Designing a Minibinder for a MarR-Type Protein

The target was an HTH marR-type domain-containing protein from Cellvibrionales, possibly just one domain of it.

Target sequence: MNKPVAEESGSAQSLMGIPTAVDLLPYLMNRLTSKINRMWLLELRPHGLTIPRWQVLSILKVMDGCRIGELAEMAGSEQAVLSRVVDQMQRDGLIERRPAAEDSRATEVWITPSGDSLYQQLLPQAARHVDRLVRAFDDGEASQMAQSLEKMLDDIAGQ

Starting binder sequence: MSLFDLFFSRLYGGDEAEVLRFFKKFLKKHIGSSPKSKKRIKKALKRASELFKQYKKLRKKSR

Structure prediction before any mutation:
Amino acid sequence: MNKPVAEESGSAQSLMGIPTAVDLLPYLMNRLTSKINRMWLLELRPHGLTIPRWQVLSILKVMDGCRIGELAEMAGSEQAVLSRVVDQMQRDGLIERRPAAEDSRATEVWITPSGDSLYQQLLPQAARHVDRLVRAFDDGEASQMAQSLEKMLDDIAGQ
Amino acid sequence: MSLFDLFFSRLYGGDEAEVLRFFKKFLKKHIGSSPKSKKRIKKALKRASELFKQYKKLRKKSR
């Protein structure tokens, strides 16, 4: 089913609407994402984490002191949803809120030592998770696939 | 959809400089280019570089 069928050769596949490999992309991406997320969640749950909470930790490891709006932008999440995630993580001691030094009315979210320790504990598992996704490919194939997906995201998102 | 979907895709086997250029562009888009934002981005890129190196070492071990 991987044969291109857009040619003028009169392929019955293109005329009959038979799916090509390209036509299957939305289906394959959805199935892959679902499986990846389920596998990752199974590794996170024993530690009291969900995928959104892992995302917040990951962002703060790179860019501590984010406002909730910034976190939402970077996580690709609605701000109300992310605010509830942050509330939960604060209750569990993984992050804390601080007033911004230059504007005490602005609130920043900071990773705590407990949150940092948990992130570092799971970092090897996160690395193995990535390896599971691409171990059937050589580095060149994996890099090209990542570049192609990024190109697609840029085009669809409209920036 | 999220920064980390893109970030993780670039951590695998990629060139560090290319990953950091992409990440810088992403951060400029989402937090701006003011002097304060530029300082935050510079610090974030340094931390991302450290994280990239950690992931690269851990992925070599997992093989």

The starting design had 63 residues in three helices and lay against a mostly helical surface. Helix 1 reached target Ser58, Val130 and Glu150, and helix 2 covered target Val62, Met63 and Met74. Helix 3 ran from salt bridges with target Glu70 and Glu102, past Val62 and Leu123, to Asp131. All structures and outcomes here are unverified predictions from a structural model, not measurements. Each mutant was built on, and compared with, the best design so far, called the template.

1. F8I and R47K replaced a phenylalanine resting on target Val130 and an arginine that lay against target Val62 and hydrogen-bonded to the Lys61 backbone. The mutant was predicted to bind about as well as the template, which was kept. Ile8 found no lasting partner, and Lys47 retained only the Val62 contact. Neither lost interaction seemed essential.

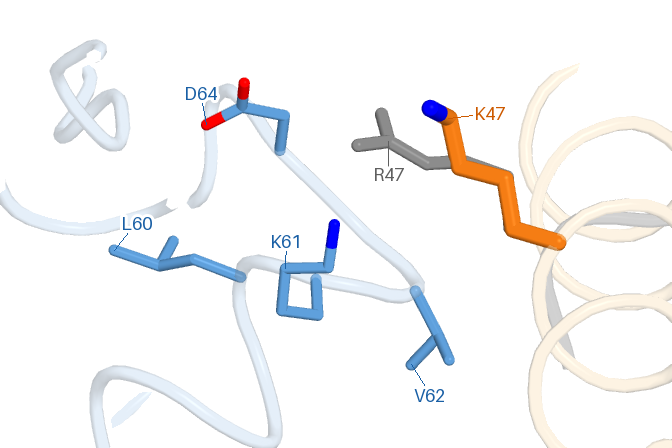
R47K beside target Leu60, Lys61 and Val62, with the old side chain gray, the new one orange and target residues blue. Each close-up shows one of several predicted models, with close polar atoms joined by dashes; a bond that most other predictions lack is treated as absent in the text.

2. K29Y and H30N altered helix 2, where Lys29 had no steady contact and His30 grazed target Glu73. This mutant underperformed the template in predicted binding and was dropped. Tyr29 brushed target Asp154, while Asn30 settled against Glu73 and Met74. Removing a positive charge near acidic residues may have hurt, but the contacts gave no clear explanation.

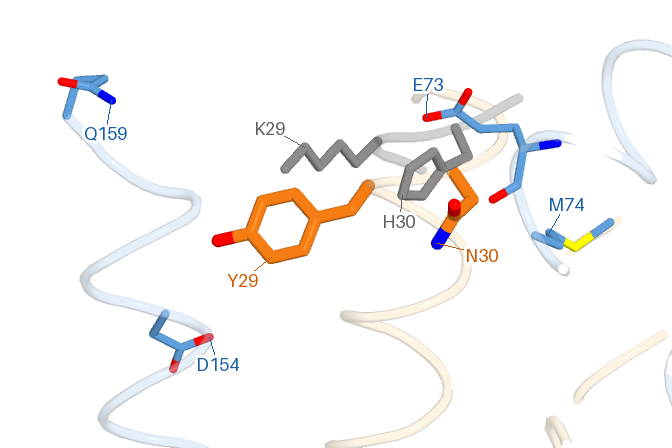
H30N and K29Y with target Glu73, Met74 and Asp154.

3. K36E and R40D reversed two charges in helix 3. Lys36 had paired with target Glu102, close to Arg67, and Arg40 with target Glu70. With these substitutions made, the template remained the better predicted binder. Neither new acid held a contact, and both salt bridges disappeared. The target's glutamates probably favored positive partners here.

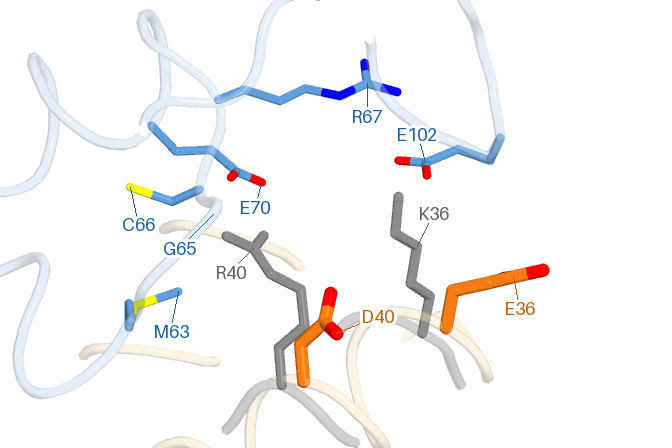
R40D and K36E with target Arg67, Glu70 and Glu102.

4. S9D and Q54E introduced acids where Ser9 skimmed target Ala146 and Gln54 leaned on target Leu123. The predicted direction of binding was downward, so the template stood. Asp9 only grazed target Val130, Glu54 loosened from Leu123, and binder Ser62 lost its hydrogen bond to target Asp131. Charges beside these nonpolar surfaces may have been costly to shield from water.

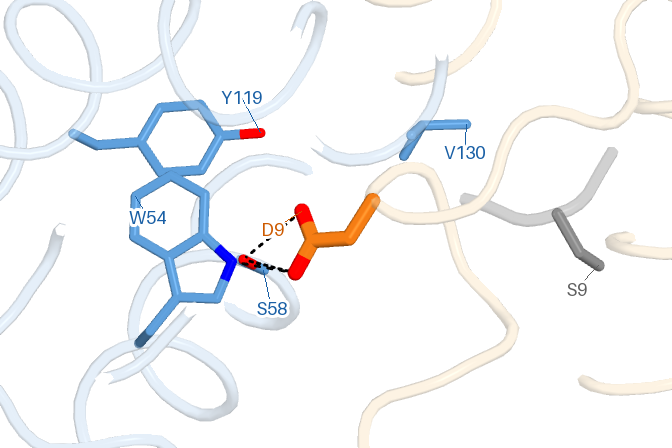
S9D near target Tyr119 and Val130, with the old binder overlaid on the new pose.

5. Y12E and I31L changed a tyrosine covering target Val130, Val134 and Ala142, and an isoleucine against target Met63 and Glu70. The pair weakened predicted binding and was discarded. Leu31 kept the same partners, whereas Glu12 left the hydrophobic patch and just reached target Asp139. An acid so near another acid was the likelier culprit.

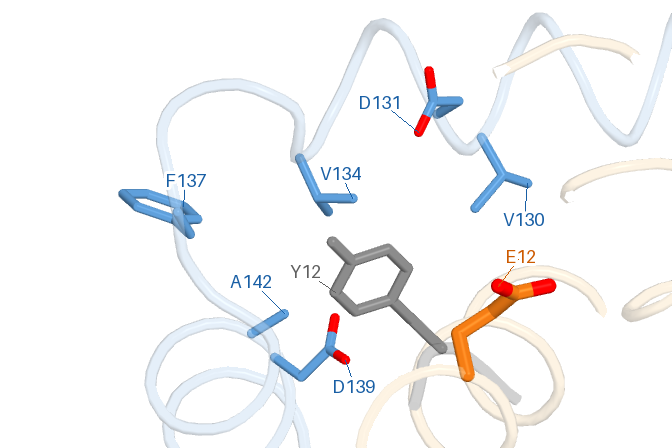
Y12E among target Val130, Val134, Asp139 and Ala142.

6. L27G, K29R and K36V replaced a leucine lightly touching target Met63 and Met74, the free Lys29, and the lysine paired with target Glu102. The mutant was a weaker predicted binder than the template and was not kept. The binder shifted, Gly27 touched nothing steadily, and Arg29 and Val36 merely brushed target Ala157 and Met63, respectively. The lost salt bridge or glycine's tendency to destabilize helices could have been responsible.

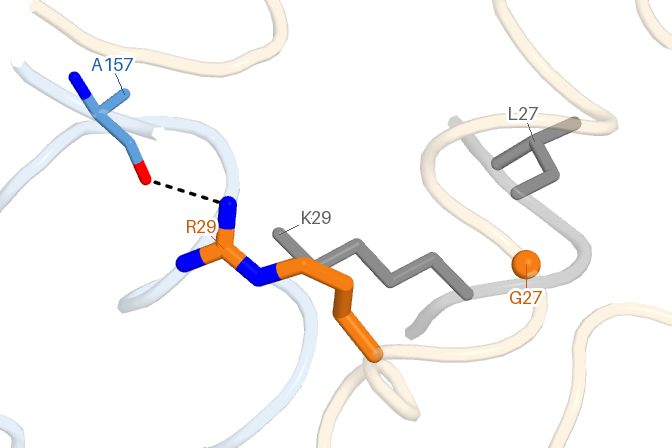
K29R and L27G with target Ala157, the old binder overlaid on the new pose.

7. K42N and Y55F affected a lysine with no stable contact and a tyrosine that hydrogen-bonded to target Tyr119 while lying on Leu123, Ala126 and Ala127. This mutant roughly matched the template in modelled binding and did not replace it. Asn42 stayed free, and Phe55 gave up the hydrogen bond but kept the packing and added target Val130. The ring apparently mattered more than its hydroxyl.

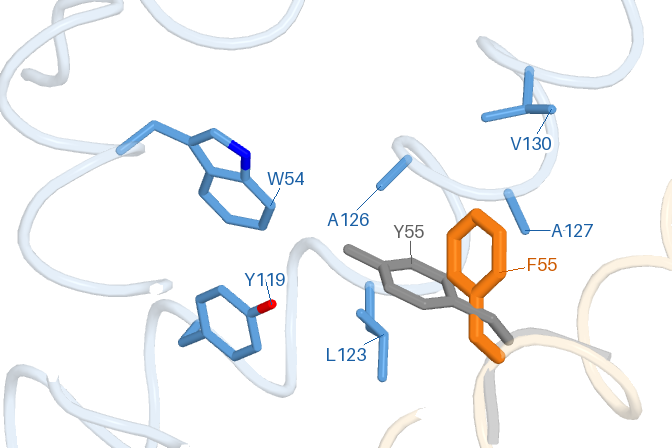
Y55F among target Tyr119, Leu123, Ala126, Ala127 and Val130.

8. S9F, L27F and H30V changed three residues with only glancing contacts: Ser9 with target Ala146, Leu27 with Met63 and Met74, and His30 with Glu73. Once they were made, the template was outperformed in predicted binding, and this mutant took its place. Phe27 spread across target Val62, Met63 and Met74, Val30 nestled against Glu70, Glu73 and Met74, and Phe9 had no steady partner. Fuller nonpolar coverage of the methionines was a plausible reason, although no substitution was tested alone.

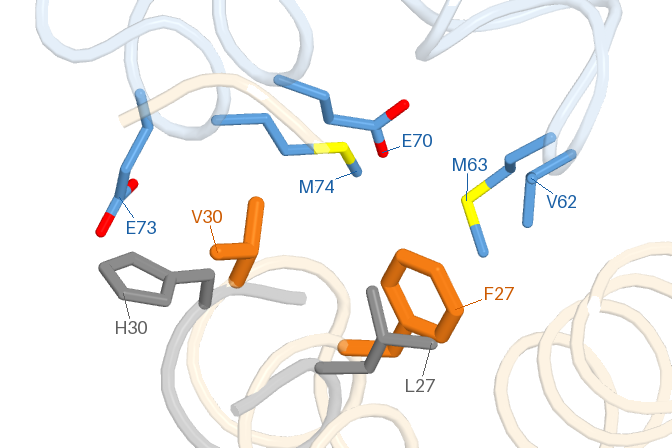
H30V and L27F against target Val62, Met63, Glu70, Glu73 and Met74.

9. R40E and A44E replaced the arginine bridging to target Glu70 and the alanine tucked against target Val62 and Met63. Predicted binding moved sharply downward, and the template stayed. Glu40 lost the bridge, Glu44 sat on the same nonpolar pair, and binder Phe27 and Ile31 each lost a contact there. Repulsion from target Glu70 and a charge pressed into a hydrophobic patch probably compounded each other.

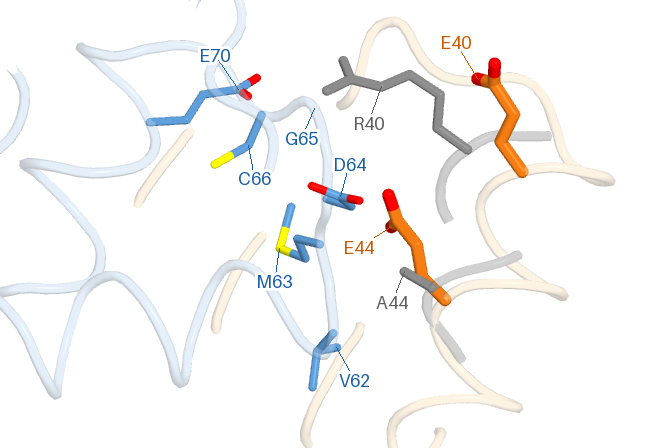
A44E and R40E with target Val62, Met63 and Glu70.

10. V30R and A48G replaced the valine on target Glu70, Glu73 and Met74, and an alanine on target Val62. They weakened modelled binding and were rejected. Arg30 lost Glu70 and formed no salt bridge despite its acidic neighbors, while Gly48 scarcely reached Val62. Both sites may have preferred compact nonpolar side chains, and glycine could also have loosened helix 3.

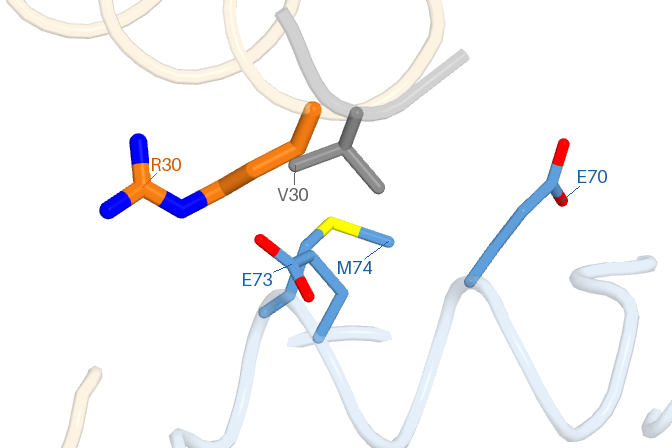
V30R beside target Glu70, Glu73 and Met74.

11. Y12A and I31L revisited Tyr12, now on target Val134 and Ala142, and Ile31, still on target Met63 and Glu70. The mutant was about equal to the template in predicted binding and was not adopted. Ala12 only skimmed target Asp139, and Leu31 preserved its contacts. Although the template had changed since mutant 5, this suggested that adding an acid there had cost more than removing the ring.

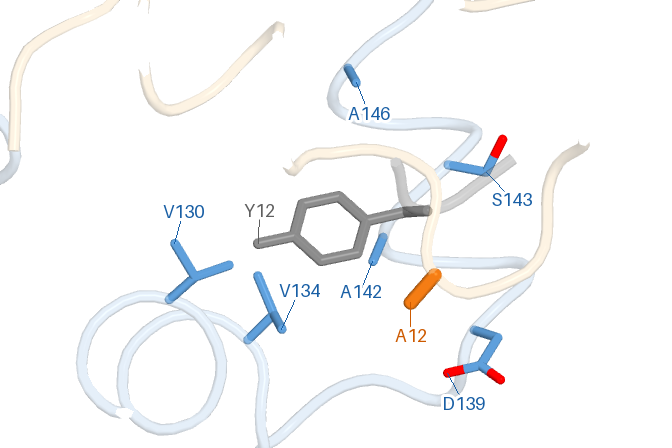
Y12A near target Val134, Asp139 and Ala142.

12. F4W and A44I enlarged a phenylalanine that grazed target Ser58 and the alanine on target Val62 and Met63. This mutant fell short of the template in predicted binding and was set aside. Trp4 reached target Ser58, Ile59, Val62 and Met74, and Ile44 kept alanine's partners. However, the binder moved, losing contacts with target Glu70, Val130 and Asp131. The extra bulk may have displaced it.

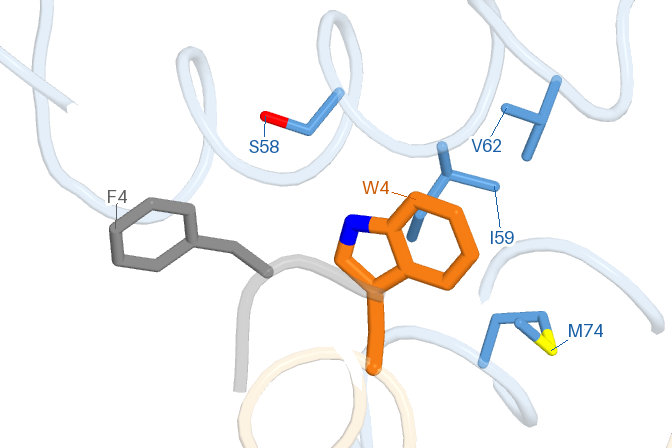
F4W with target Ser58, Ile59, Val62 and Met74, the old binder overlaid on the new pose.

13. F8H and G13S changed two helix 1 residues that had no steady contact in this template. With them, the template was predicted to be surpassed, and the mutant succeeded it. The binder repositioned, with His8 lying against target Trp54, Ser58 and Tyr119 and hydrogen-bonding to Ser58. Ser13 met target Ala142, and binder Phe9 now engaged target Val134 and Ala146. A polar ring plausibly suited this aromatic, hydroxyl-bearing site, though serine may also have steadied the helix.

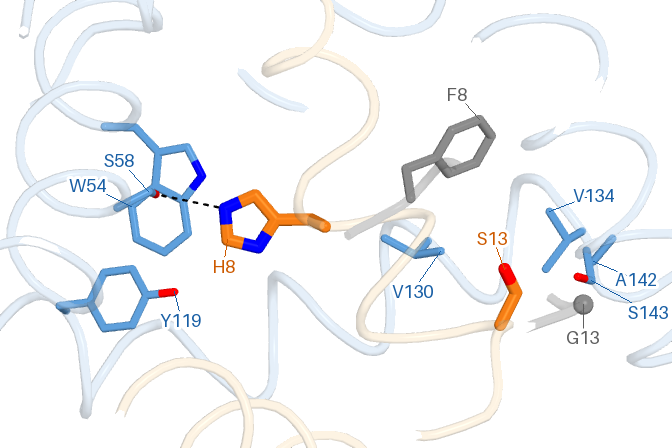
F8H and G13S with target Trp54, Ser58, Tyr119 and Ala142.

14. R10Y and I31L replaced an arginine that touched target Ala146, hydrogen-bonded to Ser143 and paired with Glu150, along with the isoleucine on target Met63 and Glu70. The predicted trend in binding was upward, making this mutant the template. Tyr10 rested on Ala146 and hydrogen-bonded to Glu150, which gained salt bridges with binder Arg21 and Lys25. Leu31 again kept the same partners, so the reorganization around Glu150 was the likelier explanation.

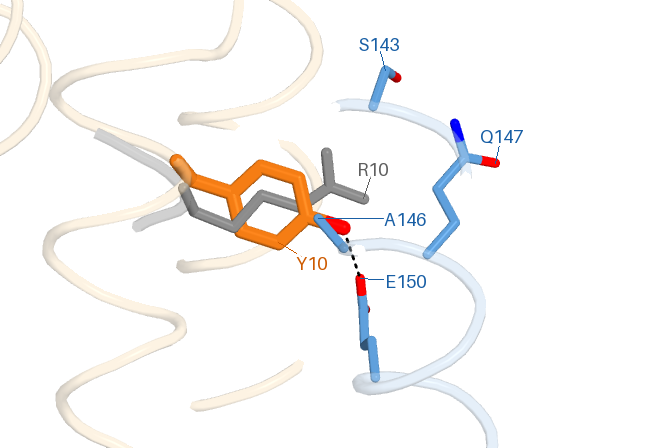
R10Y beside target Ser143, Ala146 and Glu150.

15. H8E and Y12F altered two hydrogen-bonding rings. His8 now lay on target Trp54 and bonded to Tyr119, while Tyr12 spanned target Ala127, Val130, Asp131 and Val134 and bonded to Asp131. The substitutions weakened predicted binding and were not retained. Glu8 still touched Trp54 and hydrogen-bonded to it instead of Tyr119, and Phe12 kept only Ala127 and Val130. Either lost hydrogen bond, or the new charge among aromatic residues, could have accounted for the decline.

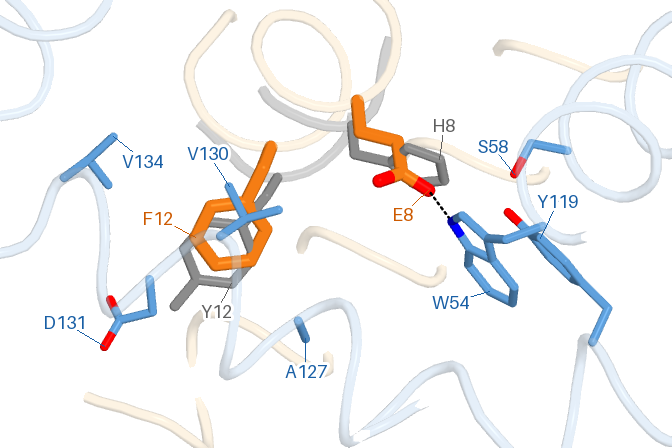
Y12F and H8E with target Trp54, Tyr119, Ala127, Val130 and Asp131.

16. D5P and L58I replaced an aspartate without steady contacts and a leucine on target Leu123, Pro124 and Ala127. The mutant was a stronger predicted binder than the template and was adopted. Pro5 stayed off the target and Ile58 kept leucine's partners, so local contacts did not explain the gain. Proline may have reshaped the start of helix 1, since binder Met1, Ser2 and Phe7 gained contacts with target Ala157, the Met74 backbone and Ser58, respectively.

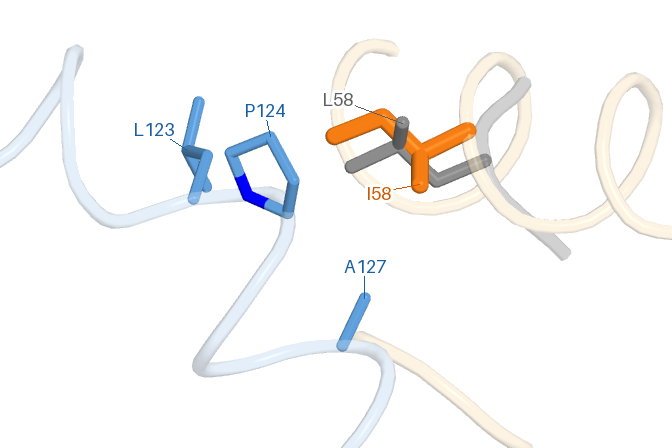
L58I against target Leu123, Pro124 and Ala127.

Mutant 16 was the best design overall, with a confidently modelled interface and far better predicted binding than the start. It carried D5P, F8H, S9F, R10Y, G13S, L27F, H30V, I31L and L58I.

Final binder sequence: MSLFPLFHFYLYSGDEAEVLRFFKKFFKKVLGSSPKSKKRIKKALKRASELFKQYKKIRKKSR

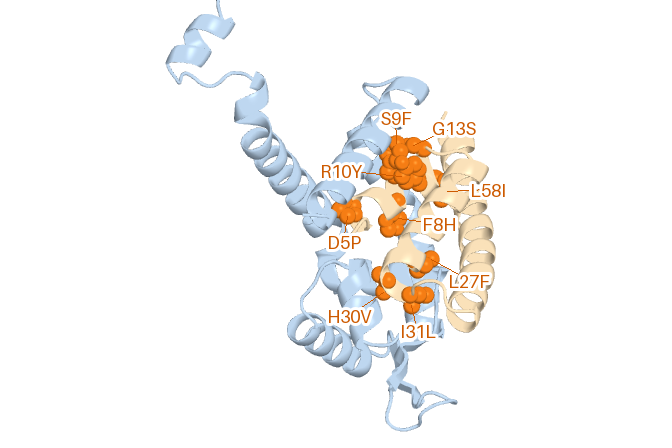
The final complex, with the target pale blue, the binder pale orange and side chains that differ from the start as orange spheres.

For this target, the predictions favored nonpolar cover over Val62, Met63 and Met74, supplied by binder Phe27, Val30, Leu31 and a small Ala44. They also favored a ring at binder position 55 and a branched nonpolar side chain at 58, along target Leu123 to Ala127. In helix 1, the preferred design had Phe9 on target Val134 and Ala146, and hydrogen-bonding rings at 8, 10 and 12, facing target Ser58 and Tyr119, Glu150, and Asp131, respectively. Positive residues at binder 36 and 40 suited target Glu102 and Glu70, as those at 21 and 25 suited Glu150.

The predictions disfavored mutants with acids at binder positions 8, 9, 12, 36, 40, 44 or 54, glycine at 27 or 48, or added bulk at 4 and 44. Because the substitutions came in groups, these preferences were firmer for combinations than for single residues.